# Designing a minibinder for a DUF4123 domain-containing protein

The target is a DUF4123 domain-containing protein from Rhodanobacteraceae.

Target sequence: MRIVFKHEQQHIYAVLDGCMLAELPQRLQSSGCPCSCLFSGTLDPMLESAAPWLVELPAQAPFTRAILREVWNEHAGILLQTAAEIDLYTVRHHLRRFLRVSGPGGAPMLFRFYDPRAFRITVPRLRQADYKAFIGPLQGVFTEADDTVGALYFTADGAIEGQRLSFQLATTG

Starting binder, the first baseline: MKIEDKYDQKYVKFLLKYFSEEELEELFEEAEKAYEKHGGNVFLAGEDIYNYLREKYGEDESIYQMANIIHLLIILRR

A model of the two together, with the target as the first chain:
Amino acid sequence: MRIVFKHEQQHIYAVLDGCMLAELPQRLQSSGCPCSCLFSGTLDPMLESAAPWLVELPAQAPFTRAILREVWNEHAGILLQTAAEIDLYTVRHHLRRFLRVSGPGGAPMLFRFYDPRAFRITVPRLRQADYKAFIGPLQGVFTEADDTVGALYFTADGAIEGQRLSFQLATTG
Amino acid sequence: MKIEDKYDQKYVKFLLKYFSEEELEELFEEAEKAYEKHGGNVFLAGEDIYNYLREKYGEDESIYQMANIIHLLIILRR
């Protein structure tokens, strides 16, 4: 946790994949942490439970330690780092712009950037301008590395392949 | 189910809430055919997968999400 929370003037968010985490909406609502589904409109409960959910993870919340321990290296989400003035609704609005993309023939497709495997395949292949737009108001994005050791860290001015951090996400304990 | 053993099992478990085992096996076969048809072009395959499911099951949000997951599973096998 130390690297993710090393600046007290920052917000840490997660985008969590409901397909990968059982009963995610109920767990988020019970956590007391601010959260919102990234999909819009009224969803049936099964789709809502499988949707990507954005959650703010306060460093001191018991839920933060528990969920990070469960999620990391399980393909279940990514972490977002922002300046303190960037609130959940700003992050949600930004991320939603990148969920839906058009295929070559105009068919709607979903970019599952919140699955670290899809992230690692897609993001290094973006043009620099698209990469910078995707990082947007974020200071950085943390993902799992493919070898389950340490993390990849992505910033607007950093390498598009990400910077490998030789550490494990340690939970406070 | 021989084909489902090749894919991420958490996503397969979710897909089985919408499809029978027999239906899902057929959908993966069609998805693999789409991938081969387009020479490994994931974007063209993804469109074929979406159009196949939409034509077979109708256009709604759940079908869109299922097609997206099937497409991802084809990509992740590579």

All structures and binding outcomes here are computed predictions, untested by experiment.

## Helix 1 and the target's Met20

Does K10L make this a better or a worse binder? A far worse one, by prediction. The binder's Lys10 lies against the target's Met20 and hydrogen-bonds to its backbone. Leucine cannot donate that bond and only grazes Met20, so the polar tip probably matters. The bond from binder Asn68 to target Arg112 also disappears.

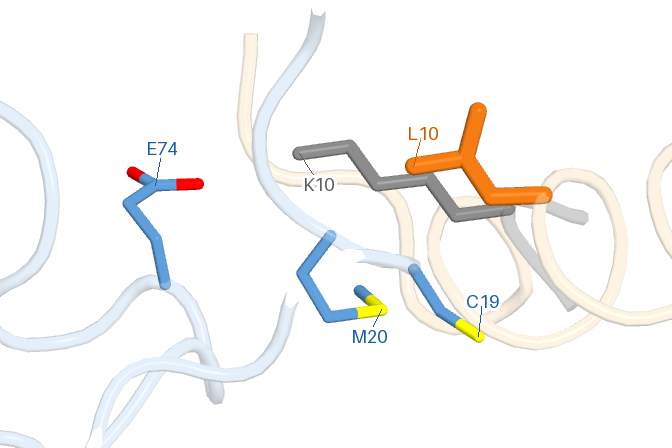
K10L beside the target's Cys19, Met20 and Glu74, with the old side chain gray, the new one orange and target residues blue. The close-ups each come from a single predicted structure, whose polar contacts are dashed; the text counts only contacts that most of the models share.

## Helices 3 and 4 around target residues 100–112

Is Y50R likely to make the binder stickier? No, it is predicted to be much less sticky. Tyr50, in the binder's helix 3, rests on the target's Ala107 and Pro108. With arginine there, the complex cannot be modelled reliably, so its contacts are unknown. A flat ring plausibly suits this nonpolar patch better than a flexible, charged chain.

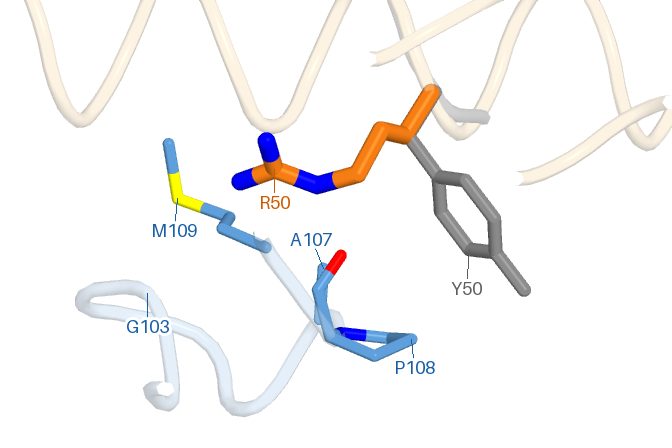
Y50R, laid onto the baseline's pose, near the target's Ala107, Pro108 and Met109.

Does E61A affect binding? It seems to: predicted binding weakens sharply. Glu61, in the binder's helix 4, forms a salt bridge with the target's Arg100 and leans on its Leu47. Alanine has no charge for the arginine and hardly reaches the leucine, and either loss could contribute.

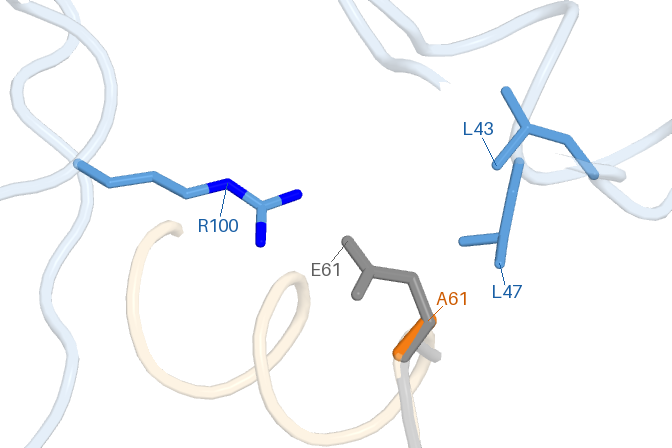
E61A with the target's Leu43, Leu47 and Arg100.

Does E47V push affinity up or down? Far down, in the prediction. Glu47, in the binder's helix 3, nestles against the target's Pro104, Gly105 and Ala107 and hydrogen-bonds to the backbone of Gly105, Gly106 and Ala107. The valine design yields no trustworthy binding arrangement. A carboxylate can accept bonds from a turn's exposed NH groups, which short, nonpolar valine cannot do.

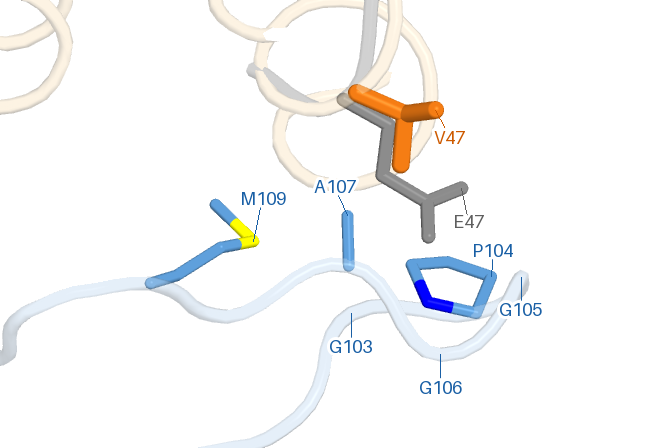
E47V, laid onto the baseline's pose, at the target's turn from Gly103 to Ala107.

Does E47R render the binder less effective? Yes, it is predicted to bind worse, though the drop is smaller than with valine. Arginine keeps contact with the target's Ala107 but makes none of the backbone bonds. Binder Leu44 also leaves target Pro104, and binder Ser62 leaves target Leu47. Length and polarity seem insufficient where the turn calls for a hydrogen-bond acceptor.

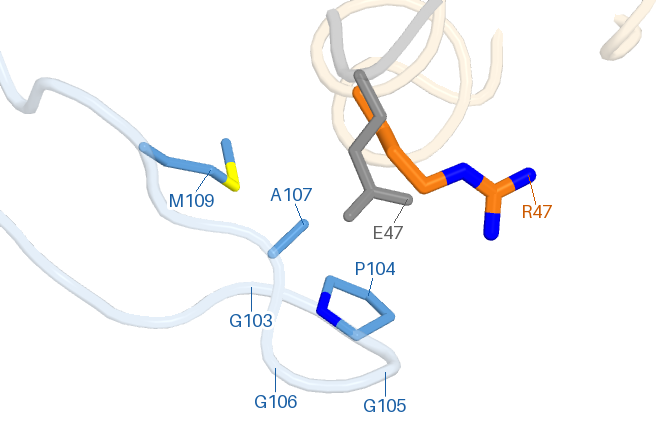
E47R beside the target's Pro104, Gly105, Gly106 and Ala107.

Would E61F give a better or a worse binder? A much worse one, as modelled. Phenylalanine gives up the salt bridge to the target's Arg100 and finds no lasting partner. The binder repositions, bringing its Ile63 against target Pro108, Met109 and Leu110, while its Asp8, Lys10 and Tyr11 lose contacts with target Arg117, Met20 and Asp17, respectively. Since small and large nonpolar residues both fare poorly, the charge is probably what counts.

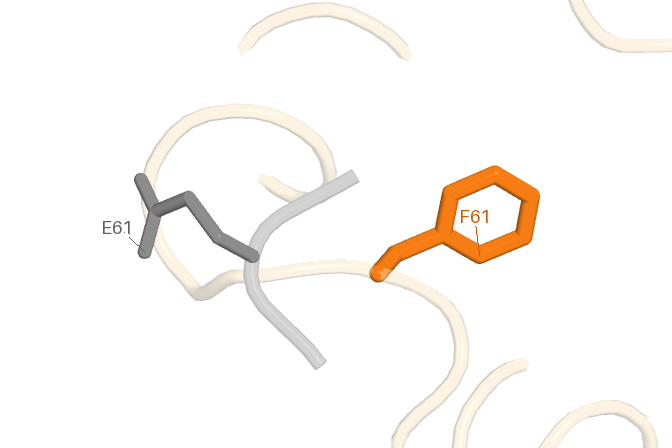
E61F, with the old binder laid onto the new pose and no target residue close enough to draw.

Is N68L likely to make the binder cling more tightly? No, its predicted hold is far looser. Asn68, in the binder's helix 4, hydrogen-bonds to the target's Arg112 and to the backbone of Leu110. Leucine touches both residues but bonds to neither. The binder also settles differently, loosening the hold of its Leu44 and Glu47 on the target's turn. This position appears to need a polar group.

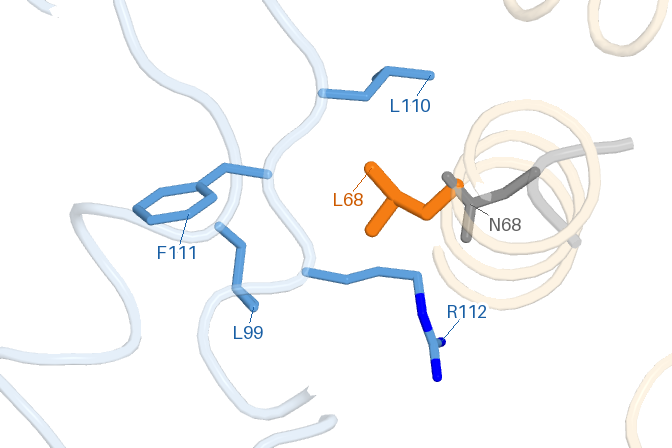
N68L among the target's Leu99, Leu110, Phe111 and Arg112.

## Helices 4 and 1 near the target's Arg117 and Leu47

Does L76Y change how the binder binds? Apparently so: computed binding is much weaker. Leucine and tyrosine at this end of helix 4 both lie against the target's Arg117. The losses are elsewhere: binder Tyr11 no longer bonds to target Asp17, and binder Lys17 and Ser62 leave target Met46 and Leu47. The larger ring may unsettle the overall fit.

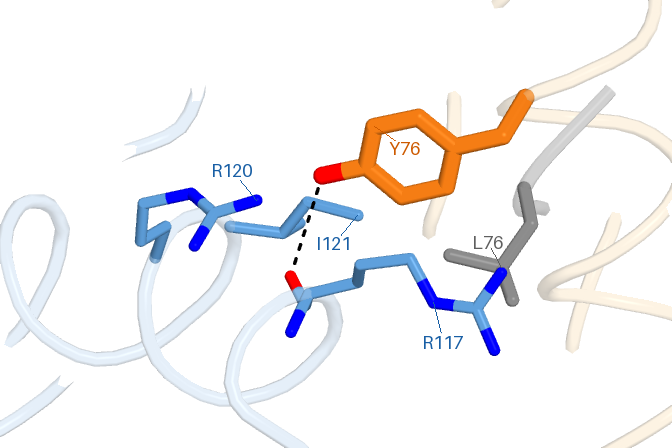
L76Y near the target's Arg117, Arg120 and Ile121.

Which way does M66G move affinity? Steeply down, according to the prediction. Met66, in the binder's helix 4, only brushes the target's Leu47. Glycine loses that touch, and binder Ser62 parts from Leu47 too. Such small changes hardly explain the result; the methionine may support the binder's own fold, and glycine tends to destabilize helices.

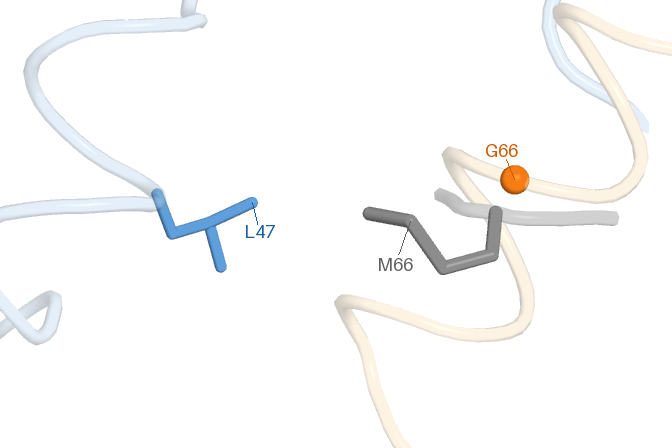
M66G beside the target's Leu47.

Does Y11S leave the binder less effective? Yes, far less, as computed. Tyr11, in the binder's helix 1, covers the target's Cys19 and Met20 and hydrogen-bonds to its Asp17 and Asp115. Serine keeps a hydroxyl but seems too short to deliver it, merely skimming target Met20 and Arg117. Binder Lys10 gains a salt bridge to target Glu74, and binder Gln65 trades target Leu47 for Ala50 and Leu110, but these do not compensate. The bond from binder Asn68 to target Arg112 is lost too.

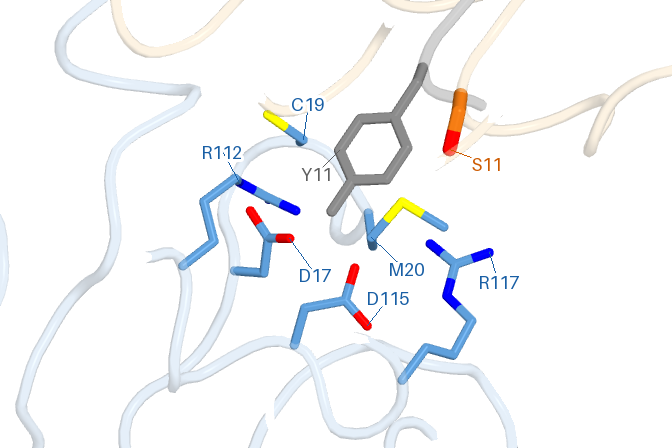
Y11S with the target's Asp17, Cys19, Met20, Asp115 and Arg117.

Does Q65V produce a better or a worse binder? A worse one, the prediction says. Gln65, in the binder's helix 4, sits against the target's Phe39 and Leu47, and valine touches both as well. The contacts do not explain the decline, though nonpolar neighbors evidently do not guarantee that a nonpolar residue will help.

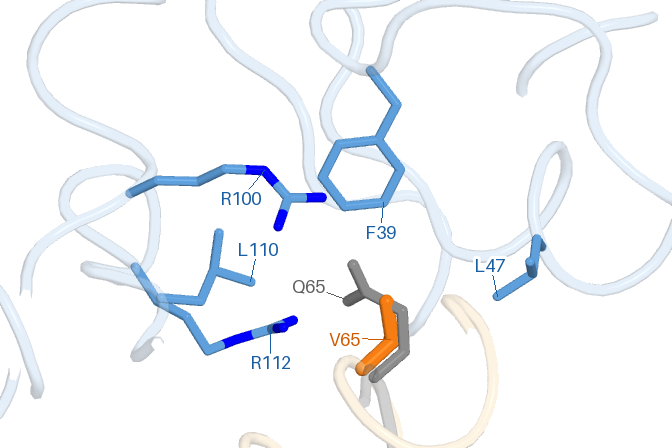
Q65V near the target's Phe39, Leu47 and Leu110.

## The binder's C-terminus

Is R78H likely to make the binder stickier? Yes, it is predicted to be stickier, and this design becomes the baseline. Neither arginine nor histidine in the binder's terminal loop stays in contact with the target, so the contacts offer no explanation. Shedding positive charge might help against an arginine-rich face, but that is conjecture.

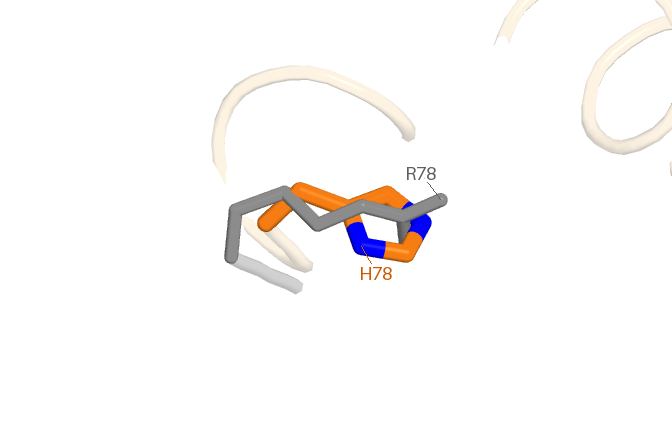
R78H, with no target residue near enough to draw.

## Helices 3 and 4 near the target's Met109, Leu110 and Leu47

Does G46A, added to the His78 baseline, affect binding? It seems to: modelled binding weakens greatly. Gly46, in the binder's helix 3, is only just in touch with the target's Met109. Alanine presses against it, binder Phe43 joins in, and binder Tyr64 gains contact with target Leu110. However, binder Glu47 loses its touch on target Gly103 and its backbone bonds to Gly106 and Ala107. Even a methyl group may hold the helix too far from the turn.

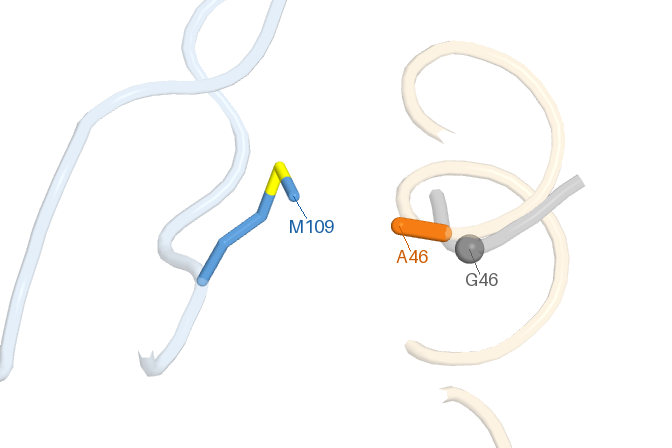
G46A against the target's Met109.

Does Q65L send affinity up or down? Down by a wide margin, as predicted. Leucine keeps glutamine's contact with the target's Leu47 but loses Phe39. Binder Tyr64 gains target Leu110, while binder Lys10 loses its bond to the backbone of target Met20. Taken with the valine result, this suggests that a polar, unbranched chain fits better than a branched hydrocarbon.

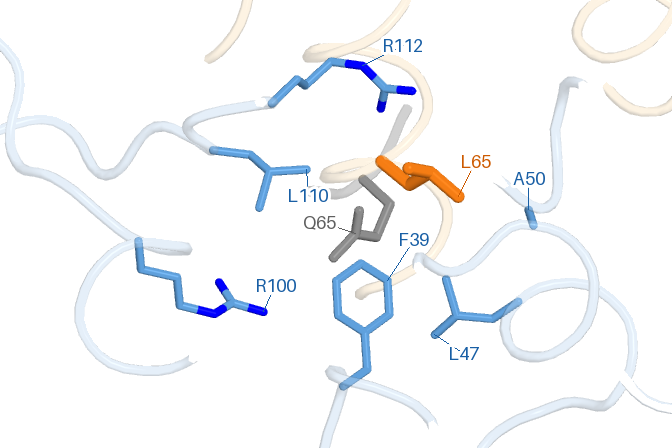
Q65L among the target's Phe39, Leu47, Ala50 and Leu110.

Does M66Q make the binder less effective? Yes, predicted binding is much poorer. The faint contact with the target's Leu47 vanishes, and binder Phe14 and Leu72 come away from target Met46 and Arg112. Glutamine is comfortable in helices, so backbone flexibility cannot explain both this result and glycine's. Methionine's nonpolar bulk may help hold the binder in shape.

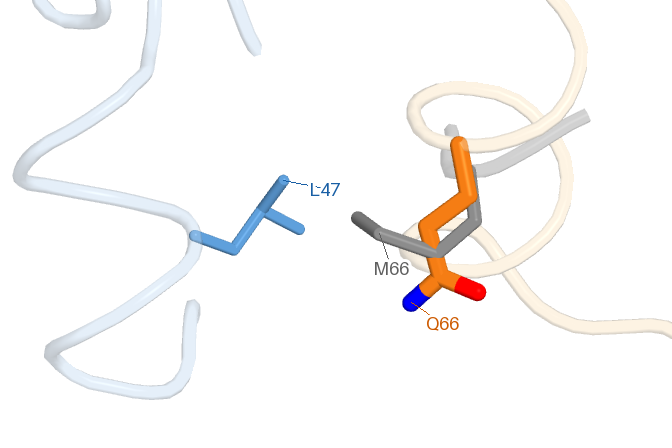
M66Q beside the target's Leu47.

Does N68S turn this into a better or a worse binder? A better one, by prediction, and it becomes the baseline, with His78 retained. Serine gives up the bond to the backbone of the target's Leu110, but still touches that residue and hydrogen-bonds to Arg112. Binder Tyr64 and Ile69 gain contact with target Leu110 and Arg112, respectively, while binder Phe43 leaves target Pro104. A smaller residue may let helix 4 sit closer while keeping the Arg112 bond that leucine cannot make.

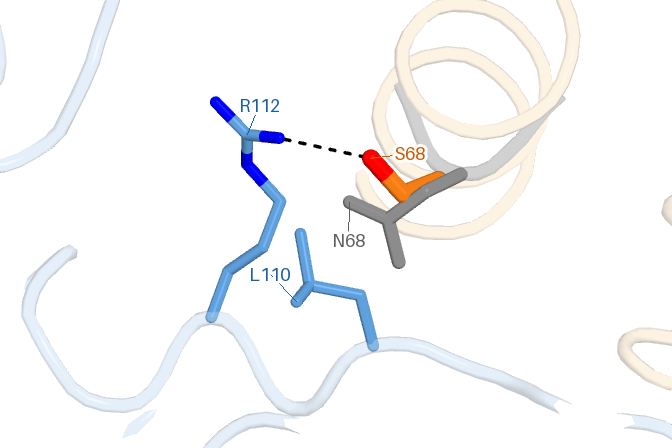
N68S with the target's Leu110 and Arg112.

## Helix 1 and the target's Met46

Is K17N likely to make the binder adhere better? No, predicted binding is about the same, so the baseline keeps its lysine. Both side chains at this helix 1 position rest against the target's Met46. That contact apparently needs neither a positive charge nor lysine's full length.

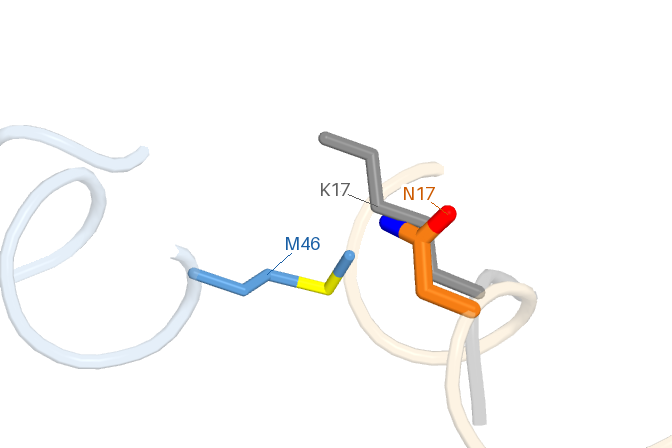
K17N next to the target's Met46.

## What the target wants from a binder

The best design carries R78H and N68S. It is predicted to bind far better than the starting binder, with a confidently modelled interface.

Final sequence: MKIEDKYDQKYVKFLLKYFSEEELEELFEEAEKAYEKHGGNVFLAGEDIYNYLREKYGEDESIYQMASIIHLLIILRH

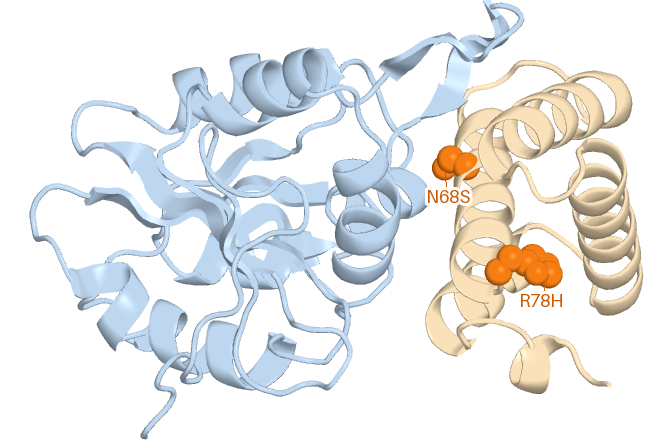
The final complex, with the target pale blue, the binder pale orange and the side chains that differ from the start shown as orange spheres.

The predictions favor well-placed polar groups. On the binder, that means glutamate at 47 for the backbone of the target's Gly105–Ala107 turn, glutamate at 61 for target Arg100, and a small hydrogen-bonding residue at 68 for target Arg112. In helix 1, they favor Lys10 for the backbone of target Met20 and Tyr11 to reach target Asp17 and Asp115.

Shape appears to matter as well. The predictions prefer binder Tyr50, which in the final design meets target Met109 and bonds to the backbone of Leu110, along with Gln65 against target Phe39 and Leu47, and Leu76 against target Arg117. Binder Gly46, Met66 and His78 are favored despite little or no direct contact, while position 17 accepts lysine or asparagine. Binder Asp8, Phe14 and Tyr64 also contribute to the modelled interface, but no substitution tests them.

The predictions disfavor nonpolar replacements at binder positions 10, 47, 61, 65 and 68, arginine at 47 or 50, added bulk at 46 or 76, a short side chain at 11, and the loss of methionine at 66.